Student: The target is a response regulator from Plastoroseomonas hellenica, possibly just one domain of it: MIHAQTPARRWDDRTRDGRGVHFGRTEHMTRDRPERATVLVVEDEWLIATAIAHDLQSLDCRVLGPAPSVAVARALLEDEVPQAALLDIRLGRETVFALADLLADRKVPFAFLTAFTRDDLPPRFADCPLLTKPLGGGALKAEVAALLWP

The starting design is a 72-residue minibinder: DRLRRILRDFMEIFYDLMIIVFDLYQRVVAADDDGDDDSREAKRLLERIFRSLKSVYRAVTDFLLRRIEAEQ

Predicted structure:
């Protein structure tokens, strides 16, 4: 039986050589869902951000943001802690990794969004979920479900 | 505090509106039977609305963020 979520479960719970195996789901966890799960979206391209928000609302999720920058996202996080996050790796001139570190410290699960492959991720995030844009119909919804119901 | 709550509430309201406009855009695309003139005009108008809304969003969020930073 898997324990309550260990710290850093999605990015440093690799058991084989720093890769691969998670303790994954916390099966003893009681999920109370009378209220929508809140998902932070960090994406600076607003049409893409709107499309993501639209898809999240179709999953009955409350969207925090979408935030176009790390600074706006940090401001939102000072007021509220979401249940999950979707983070675009590139936000203009900045990268999202400092924000990802903050979310990891707060034990908020997250996935990265990219137009490219995985090769721009720092080693500490090598095993984190990564979605390639454009986000295909079911891929976003499946990843969000996995983040919320590990 | 209060400024962060205003920022959050503004962004929620704004994106609810954006989603409505986005949904209308998708309906126009789905109903487009051969790229007729009415459909092309509707798409252009909705794209103009999107661009205008983006400008308002940036101005308001930039203003609020600067105020939040000045009060820290």
């Amino acid at each position: 039986m898997i324990h309550a979520q260990t710290p850093a479960r999605r990015w440093d719970d690799r058991t084989r050589d720093g890769r691969g195996v998670h303790f994954g789901r916390t099966e003893h966890m009681t999920r109370d869902r009378p209220e929508r799960a809140t998902v932070l979206v960090v994406e600076d391209e607003w049409l893409i951000a709107t499309a993501i928000a639209h898809d999240l609302q179709s999953l009955d999720c409350r969207v925090l943001g979408p935030a176009p920058s790390v600074a706006v996202a940090r401001a939102l996080l000072e007021d509220e802690v979401p249940q999950a996050a979707l983070l675009d790796i590139r936000l203009g001139r900045e990268t999202v990794f400092a924000l990802a570190d903050l979310l990891a410290d707060r034990k908020v699960p997250f996935a990265f969004l990219t137009a490219f492959t995985r090769d721009d991720l720092p080693p500490r995030f090598a095993d984190c979920p990564l979605l390639t844009k454009p986000l295909g119909g079911g891929a976003l919804k499946a990843e969000v479900a996995a983040l919320l119901w590990p | 505090d209060r400024l962060r709550r205003i920022l959050r509430d503004f962004m929620e309201i704004f994106y609810d509106l954006m989603i409505i406009v986005f949904d209308l855009y998708q309906r126009v695309v789905a109903a487009d039977d051969d790229g007729d003139d009415d459909s092309r005009e509707a798409k252009r108008l909705l794209e103009r609305i999107f661009r205008s809304l983006k400008s308002v969003y940036r101005a308001v969020t930039d203003f609020l963020l600067r105020r939040i930073e000045a009060e820290q």

Where do they meet?

Tutor: Every structure and outcome here is a prediction, and none comes from a binding experiment. The binder's first helix lies across a largely nonpolar surface, from the target's Trp46, Thr50, Ala53 and His54, over its Gly65 and Pro66 loop, to its Val72 and Leu76. Binder Glu12 forms a salt bridge with target Arg62, and binder Asp16 hydrogen-bonds to target Gln57. The second helix meets the target's Trp46, Leu47, Pro68 and Ala71.

Student: Each round mutates the parent, the best binder so far. What does Ile19 to Met do?

Tutor: It is inferior by the score. Ile19 rests against target Ala53, His54 and Gln57, whereas the mutant cannot be placed reliably. Perhaps flexible methionine fits less well than branched isoleucine.

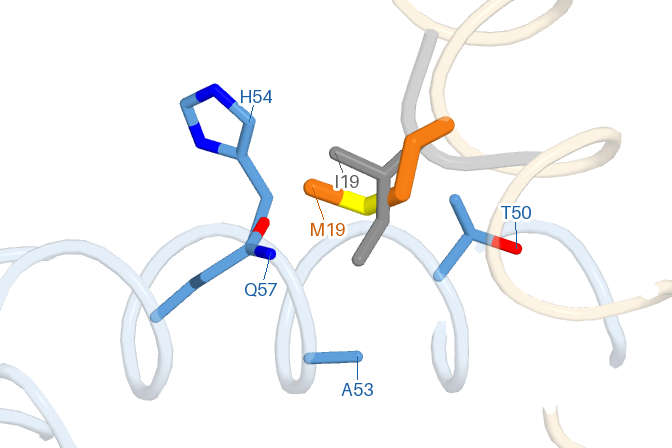
Ile19 to Met, with the old side chain gray, the new one orange, and target Thr50, Ala53, His54 and Gln57 blue. Here and below, any dashes link polar atoms that lie close in one sampled model; the description keeps to bonds found in a majority of the models.

Student: And Leu7 to Tyr with Asp23 to Thr?

Tutor: That pair is far inferior by the score. In the parent, Leu7 grazes target Val72, Ala75 and Leu76, and Asp23 just reaches target His54. The mutant has no dependable bound model, so neither mutation can be singled out.

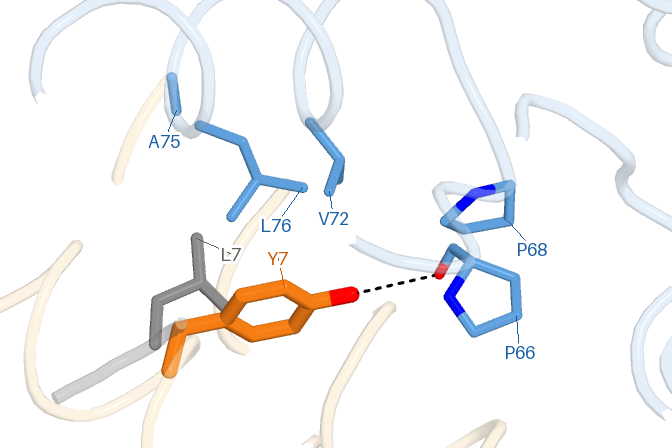
Leu7 to Tyr, near target Val72, Ala75 and Leu76.

Student: What about Lys54 to Arg with Tyr57 to Asn, on the second helix?

Tutor: The result is superior by the score and becomes the parent. Arg54 lies against target Trp46, as the lysine did. Asn57 gives up the tyrosine's hydrogen bond to the target's Pro66 backbone and its contact with target Pro68. Binder Met11 and Phe22 also lose some packing, so the contacts do not explain the gain.

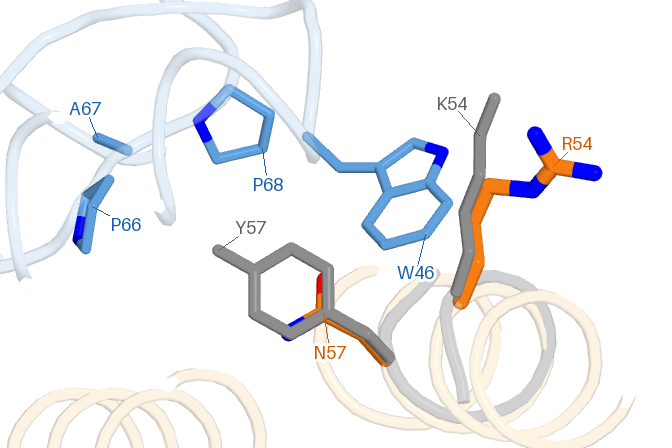
Lys54 to Arg and Tyr57 to Asn, with target Trp46, Pro66 and Pro68.

Student: On that parent, how does Ile19 to Met fare with Phe63 to Tyr?

Tutor: By the score, it is far inferior. Met19 keeps the contacts with target Ala53 and His54, and position 63 has no lasting contact either way. Binder Asp16 loses its hydrogen bond to target Gln57, which may contribute.

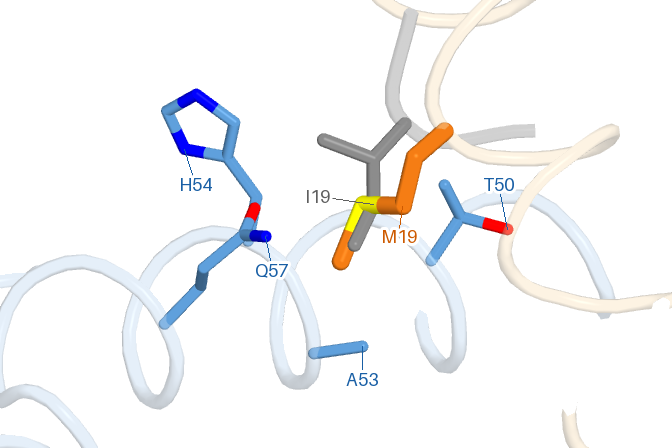
Ile19 to Met, beside target Ala53, His54 and Gln57.

Student: Ile19 to Asn?

Tutor: Far inferior by the score. Packing against target Ala53 and His54 gives way to glancing contacts, probably because a polar amide covers this patch poorly. Binder Thr61 gains target Val72, but binder Arg8, Met11 and Asp16 each lose an interaction.

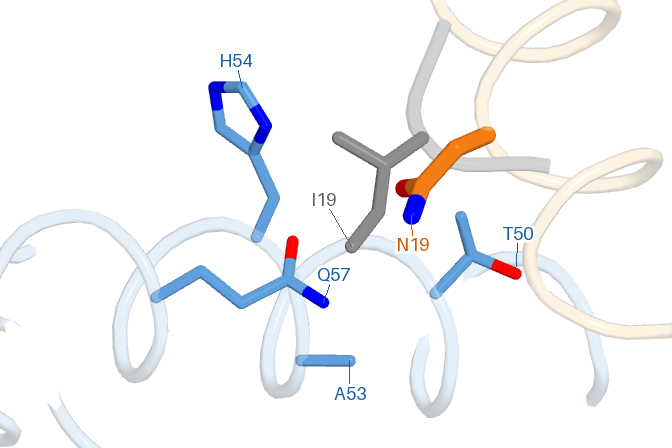
Ile19 to Asn, with target Thr50, Ala53, His54 and Gln57.

Student: And Ile19 to Thr?

Tutor: This too is far inferior by the score. Threonine is branched like isoleucine, but smaller and more polar, and it only brushes target Thr50 and His54. Branching alone seems insufficient without the nonpolar bulk.

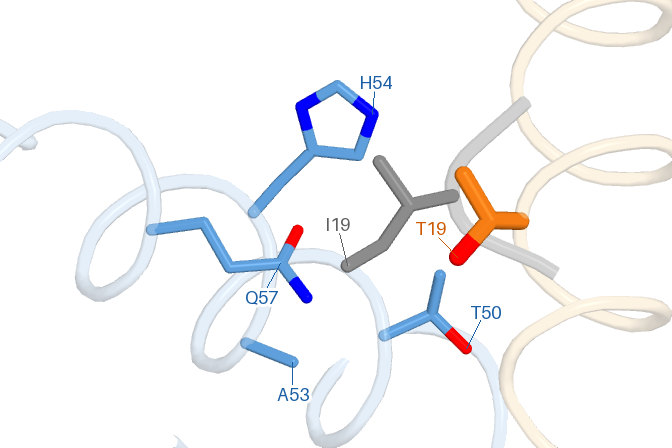
Ile19 to Thr, facing target Thr50, Ala53 and His54.

Student: What happens with Asp23 to Glu and Leu65 to Ala?

Tutor: Together they are far inferior by the score. Glu23 touches and hydrogen-bonds to target His54, where aspartate had no stable contact. Ala65 still meets target Ala71 and Val72, though a methyl group presumably buries less surface than leucine. This round alone cannot separate the two effects.

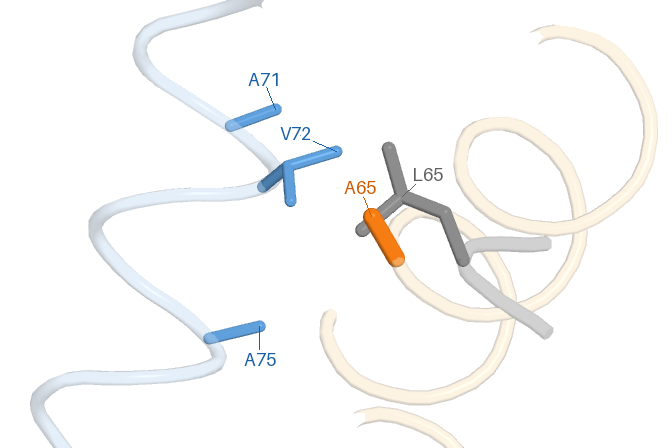
Leu65 to Ala, near target Ala71, Val72 and Ala75.

Student: How about Met18 to Ser?

Tutor: Serine is superior by the score and is carried forward. Met18 leaned on target Thr50, while Ser18 sits against both Trp46 and Thr50 of the target and hydrogen-bonds to each. A small hydroxyl plausibly suits them, since tryptophan has a ring NH and threonine its own hydroxyl. Binder Phe22 and Phe50 also gain packing, and binder Arg58 bonds to the backbone of target Asp44.

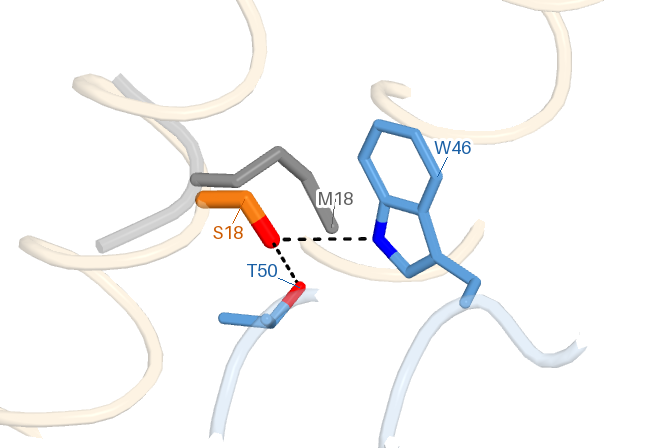
Met18 to Ser, with target Trp46 and Thr50.

Student: What does Phe14 to Met give?

Tutor: A design superior by the score, and the new parent. Both side chains only skim target Trp46. Binder Asp23 gains a hydrogen bond to target His54, while binder Arg58 loses its contacts with target Asp44, Trp46 and Pro68. The helices may settle differently, but the contacts offer no clear cause.

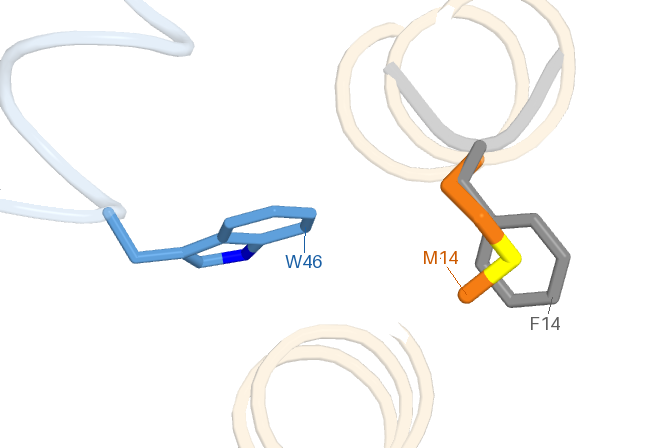
Phe14 to Met, beside target Trp46.

Student: And Asp16 to Ser?

Tutor: It comes out inferior by the score. The hydrogen bond to target Gln57 disappears, probably because serine is too short to reach. Binder Ser18 also stops packing against target Thr50.

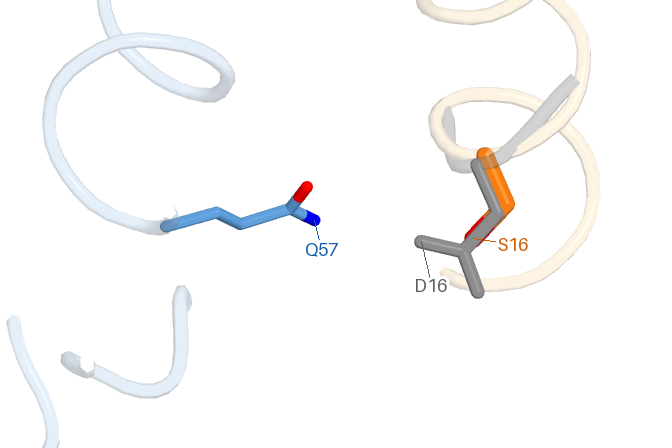
Asp16 to Ser, with target Gln57.

Student: What about Tyr15 to Ser with Leu65 to Phe?

Tutor: The combination is inferior by the score. Tyr15 spans target Trp46, Ala49, Thr50, Gly65 and Pro66, whereas serine makes only faint contacts, and binder Ser18 loses its bond to target Trp46. Phe65 adds target Ala75, and binder Arg4 gains a salt bridge with target Asp79. Losing the tyrosine ring may outweigh those gains, though the mutations are not separated.

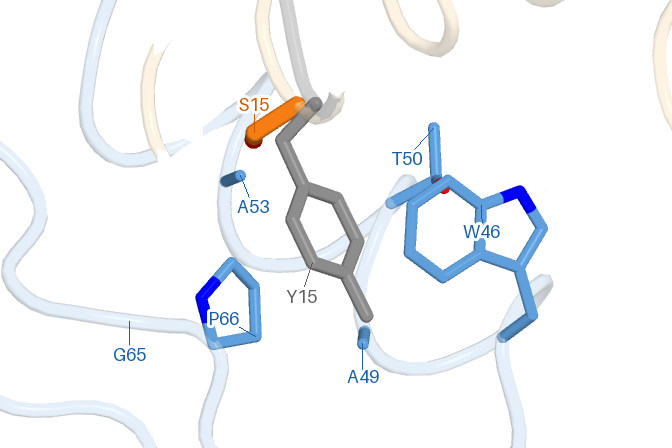
Tyr15 to Ser, among target Trp46, Ala49, Thr50, Gly65 and Pro66.

Student: Leu7 to Asp?

Tutor: By the score, that is far inferior. Leu7 lies against target Leu76 in this parent, and the mutant has no trustworthy placement. A carboxylate would likely pay heavily for shedding water beside such a nonpolar patch.

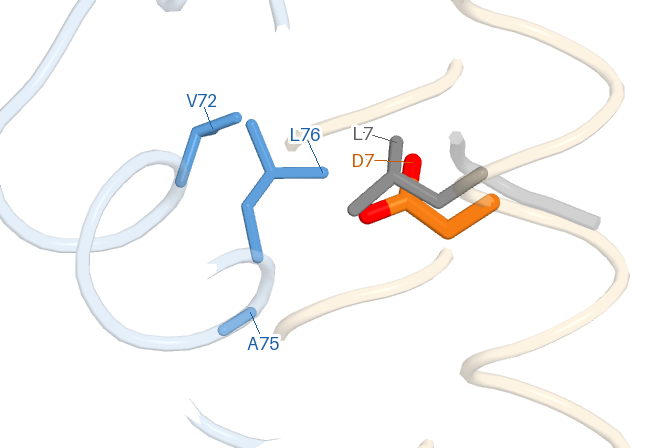
Leu7 to Asp, near target Val72, Ala75 and Leu76.

Student: How does Tyr15 to His compare?

Tutor: Histidine is inferior by the score. On the target, it keeps Pro66 and picks up Ala53 and Val63, but leaves Trp46, Ala49, Thr50 and Gly65. As with serine, the smaller side chain seems unable to bridge helix and loop as fully as tyrosine.

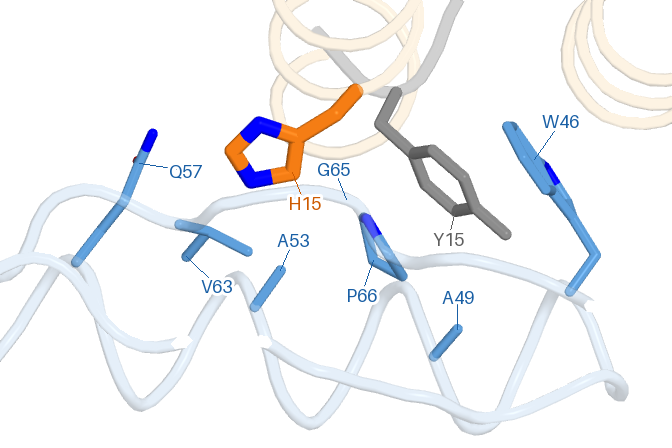
Tyr15 to His, with target Trp46, Ala49, Ala53, Val63 and Pro66.

Student: What about Asp23 to Glu by itself?

Tutor: It is about level by the score, so Asp23 stays. Glutamate keeps the hydrogen bond to target His54 and adds packing there, while binder Ser18 loses packing against target Thr50. This points to Leu65 to Ala as the costly half of the earlier pair, although the parent has since changed.

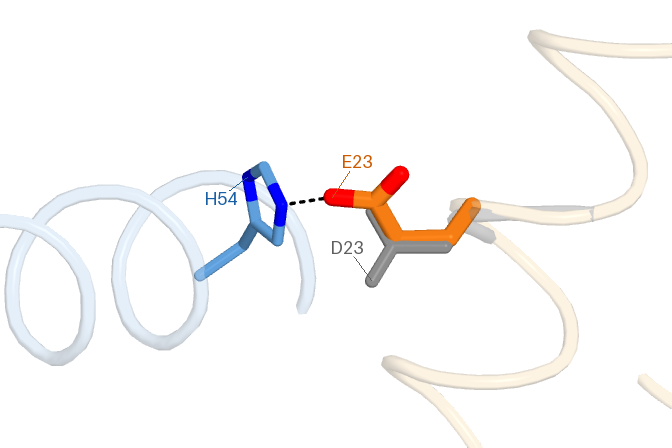
Asp23 to Glu, beside target His54.

Student: And Asp23 to Asn?

Tutor: The score is essentially unchanged, and so the parent stands. The hydrogen bond to target His54 fades to a light touch, and binder Phe22 loses target Ala51. That bond apparently matters little.

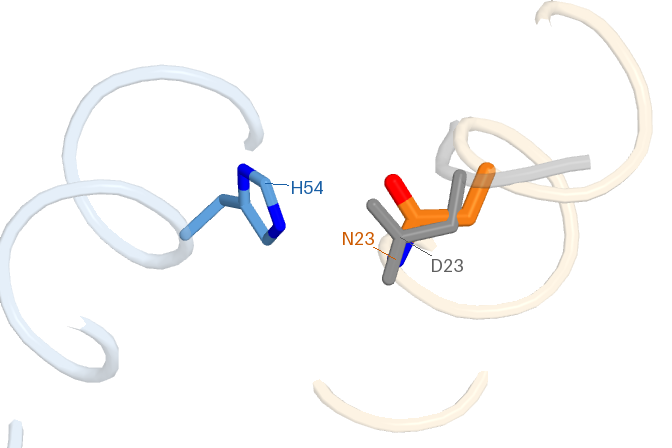
Asp23 to Asn, beside target His54.

Student: What follows from Phe50 to Asn with Glu69 to Lys?

Tutor: A design inferior by the score. Phe50 covers target Trp46, Leu47 and Thr50, while Asn50 offers only a hydrogen bond to that tryptophan. Lys69 loses the glutamate's marginal contact with target Ala71, and binder Phe22 sheds most of its packing. Lost nonpolar cover is a plausible cause, but the charge reversal could also count.

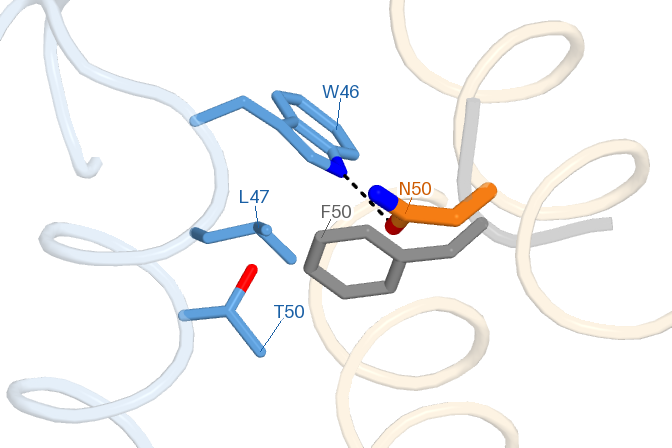
Phe50 to Asn, with target Trp46, Leu47 and Thr50.

Student: Phe22 to Gly?

Tutor: Glycine is far inferior by the score. The ring lies over target Leu47, Thr50, Ala51 and His54, and without it no reliable bound arrangement emerges. Glycine removes that cover and may also loosen the helix.

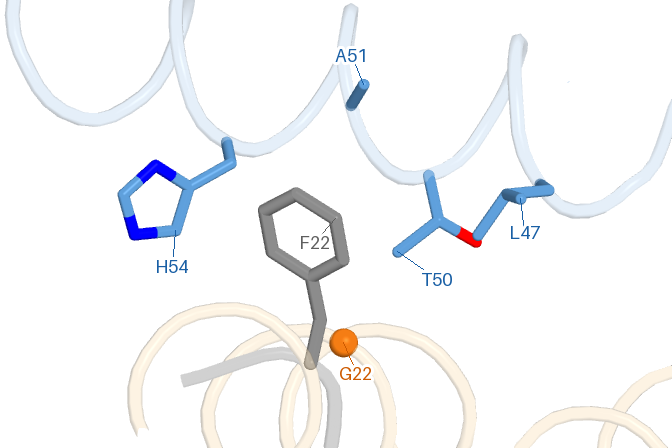
Phe22 to Gly, facing target Leu47, Thr50, Ala51 and His54.

Student: How about Asn57 to Leu?

Tutor: That mutation is far inferior by the score. Both residues contact target Trp46, but with leucine, binder Ser18 loses its hydrogen bond to that ring. Leucine might disturb the polar arrangement there, though the contacts hardly explain so large a drop.

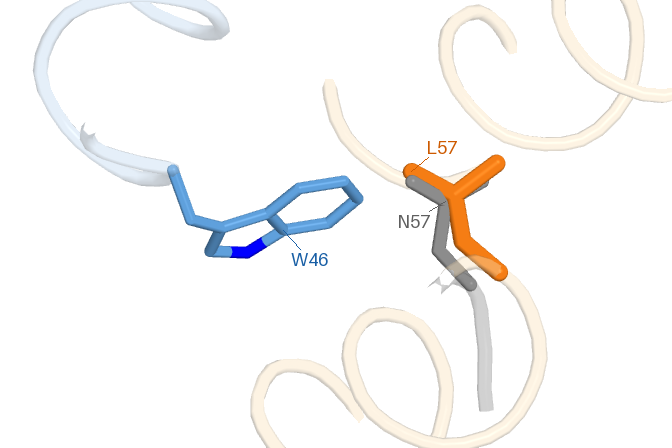
Asn57 to Leu, next to target Trp46.

Student: And Phe22 to Ile?

Tutor: It roughly ties by the score, and Phe22 stays. Isoleucine keeps target Thr50 but lets go of target Leu47, Ala51 and His54. Taken with glycine, this suggests that the position needs nonpolar bulk, though not necessarily a ring.

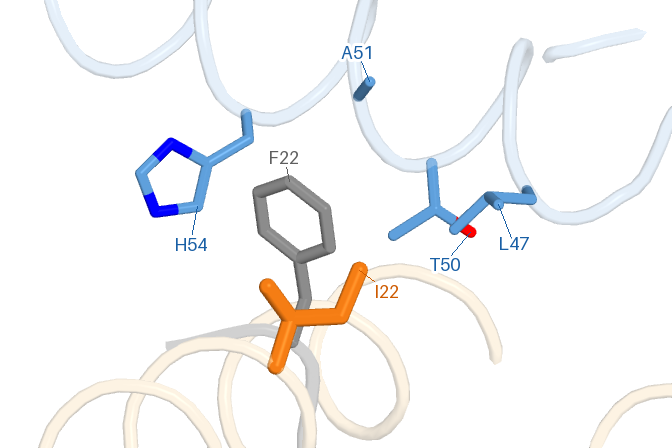
Phe22 to Ile, with target Leu47, Thr50, Ala51 and His54.

Student: Which design is best overall?

Tutor: The one carrying Phe14 to Met, Met18 to Ser, Lys54 to Arg and Tyr57 to Asn. It is far superior to the start by the score, and its interface is predicted with confidence. Its sequence is: DRLRRILRDFMEIMYDLSIIVFDLYQRVVAADDDGDDDSREAKRLLERIFRSLRSVNRAVTDFLLRRIEAEQ

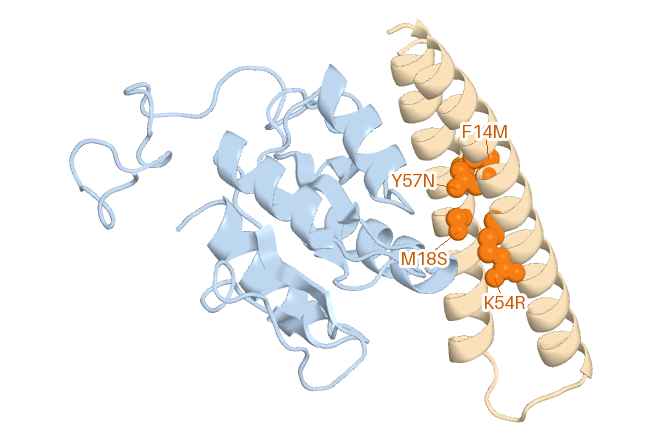
The final complex, with the target pale blue, the binder pale orange, and side chains that differ from the start as orange spheres.

Student: So what does this target want from a binder?

Tutor: The predictions favor a nonpolar face with a few well-placed polar groups. On the first helix, that means leucine at 7 against target Leu76, tyrosine at 15 reaching from target Trp46 to Pro66, isoleucine at 19 over target Ala53 and His54, and a bulky hydrophobe at 22. On the second, Phe50 and Leu65 look worth keeping, though that evidence comes from paired mutations.

The favored polar residues are serine at 18, bonding to target Trp46 and Thr50, and aspartate at 16, bonding to target Gln57. Binder Arg54 and Asn57 are favored as a pair, and Met14 helps for unclear reasons. Position 23 accepts aspartate, glutamate or asparagine.

The predictions argue against aspartate at 7, smaller residues at 15, serine at 16, methionine or polar residues at 19, glycine at 22 and leucine at 57. An added hydrogen bond does not seem to make up for lost nonpolar packing.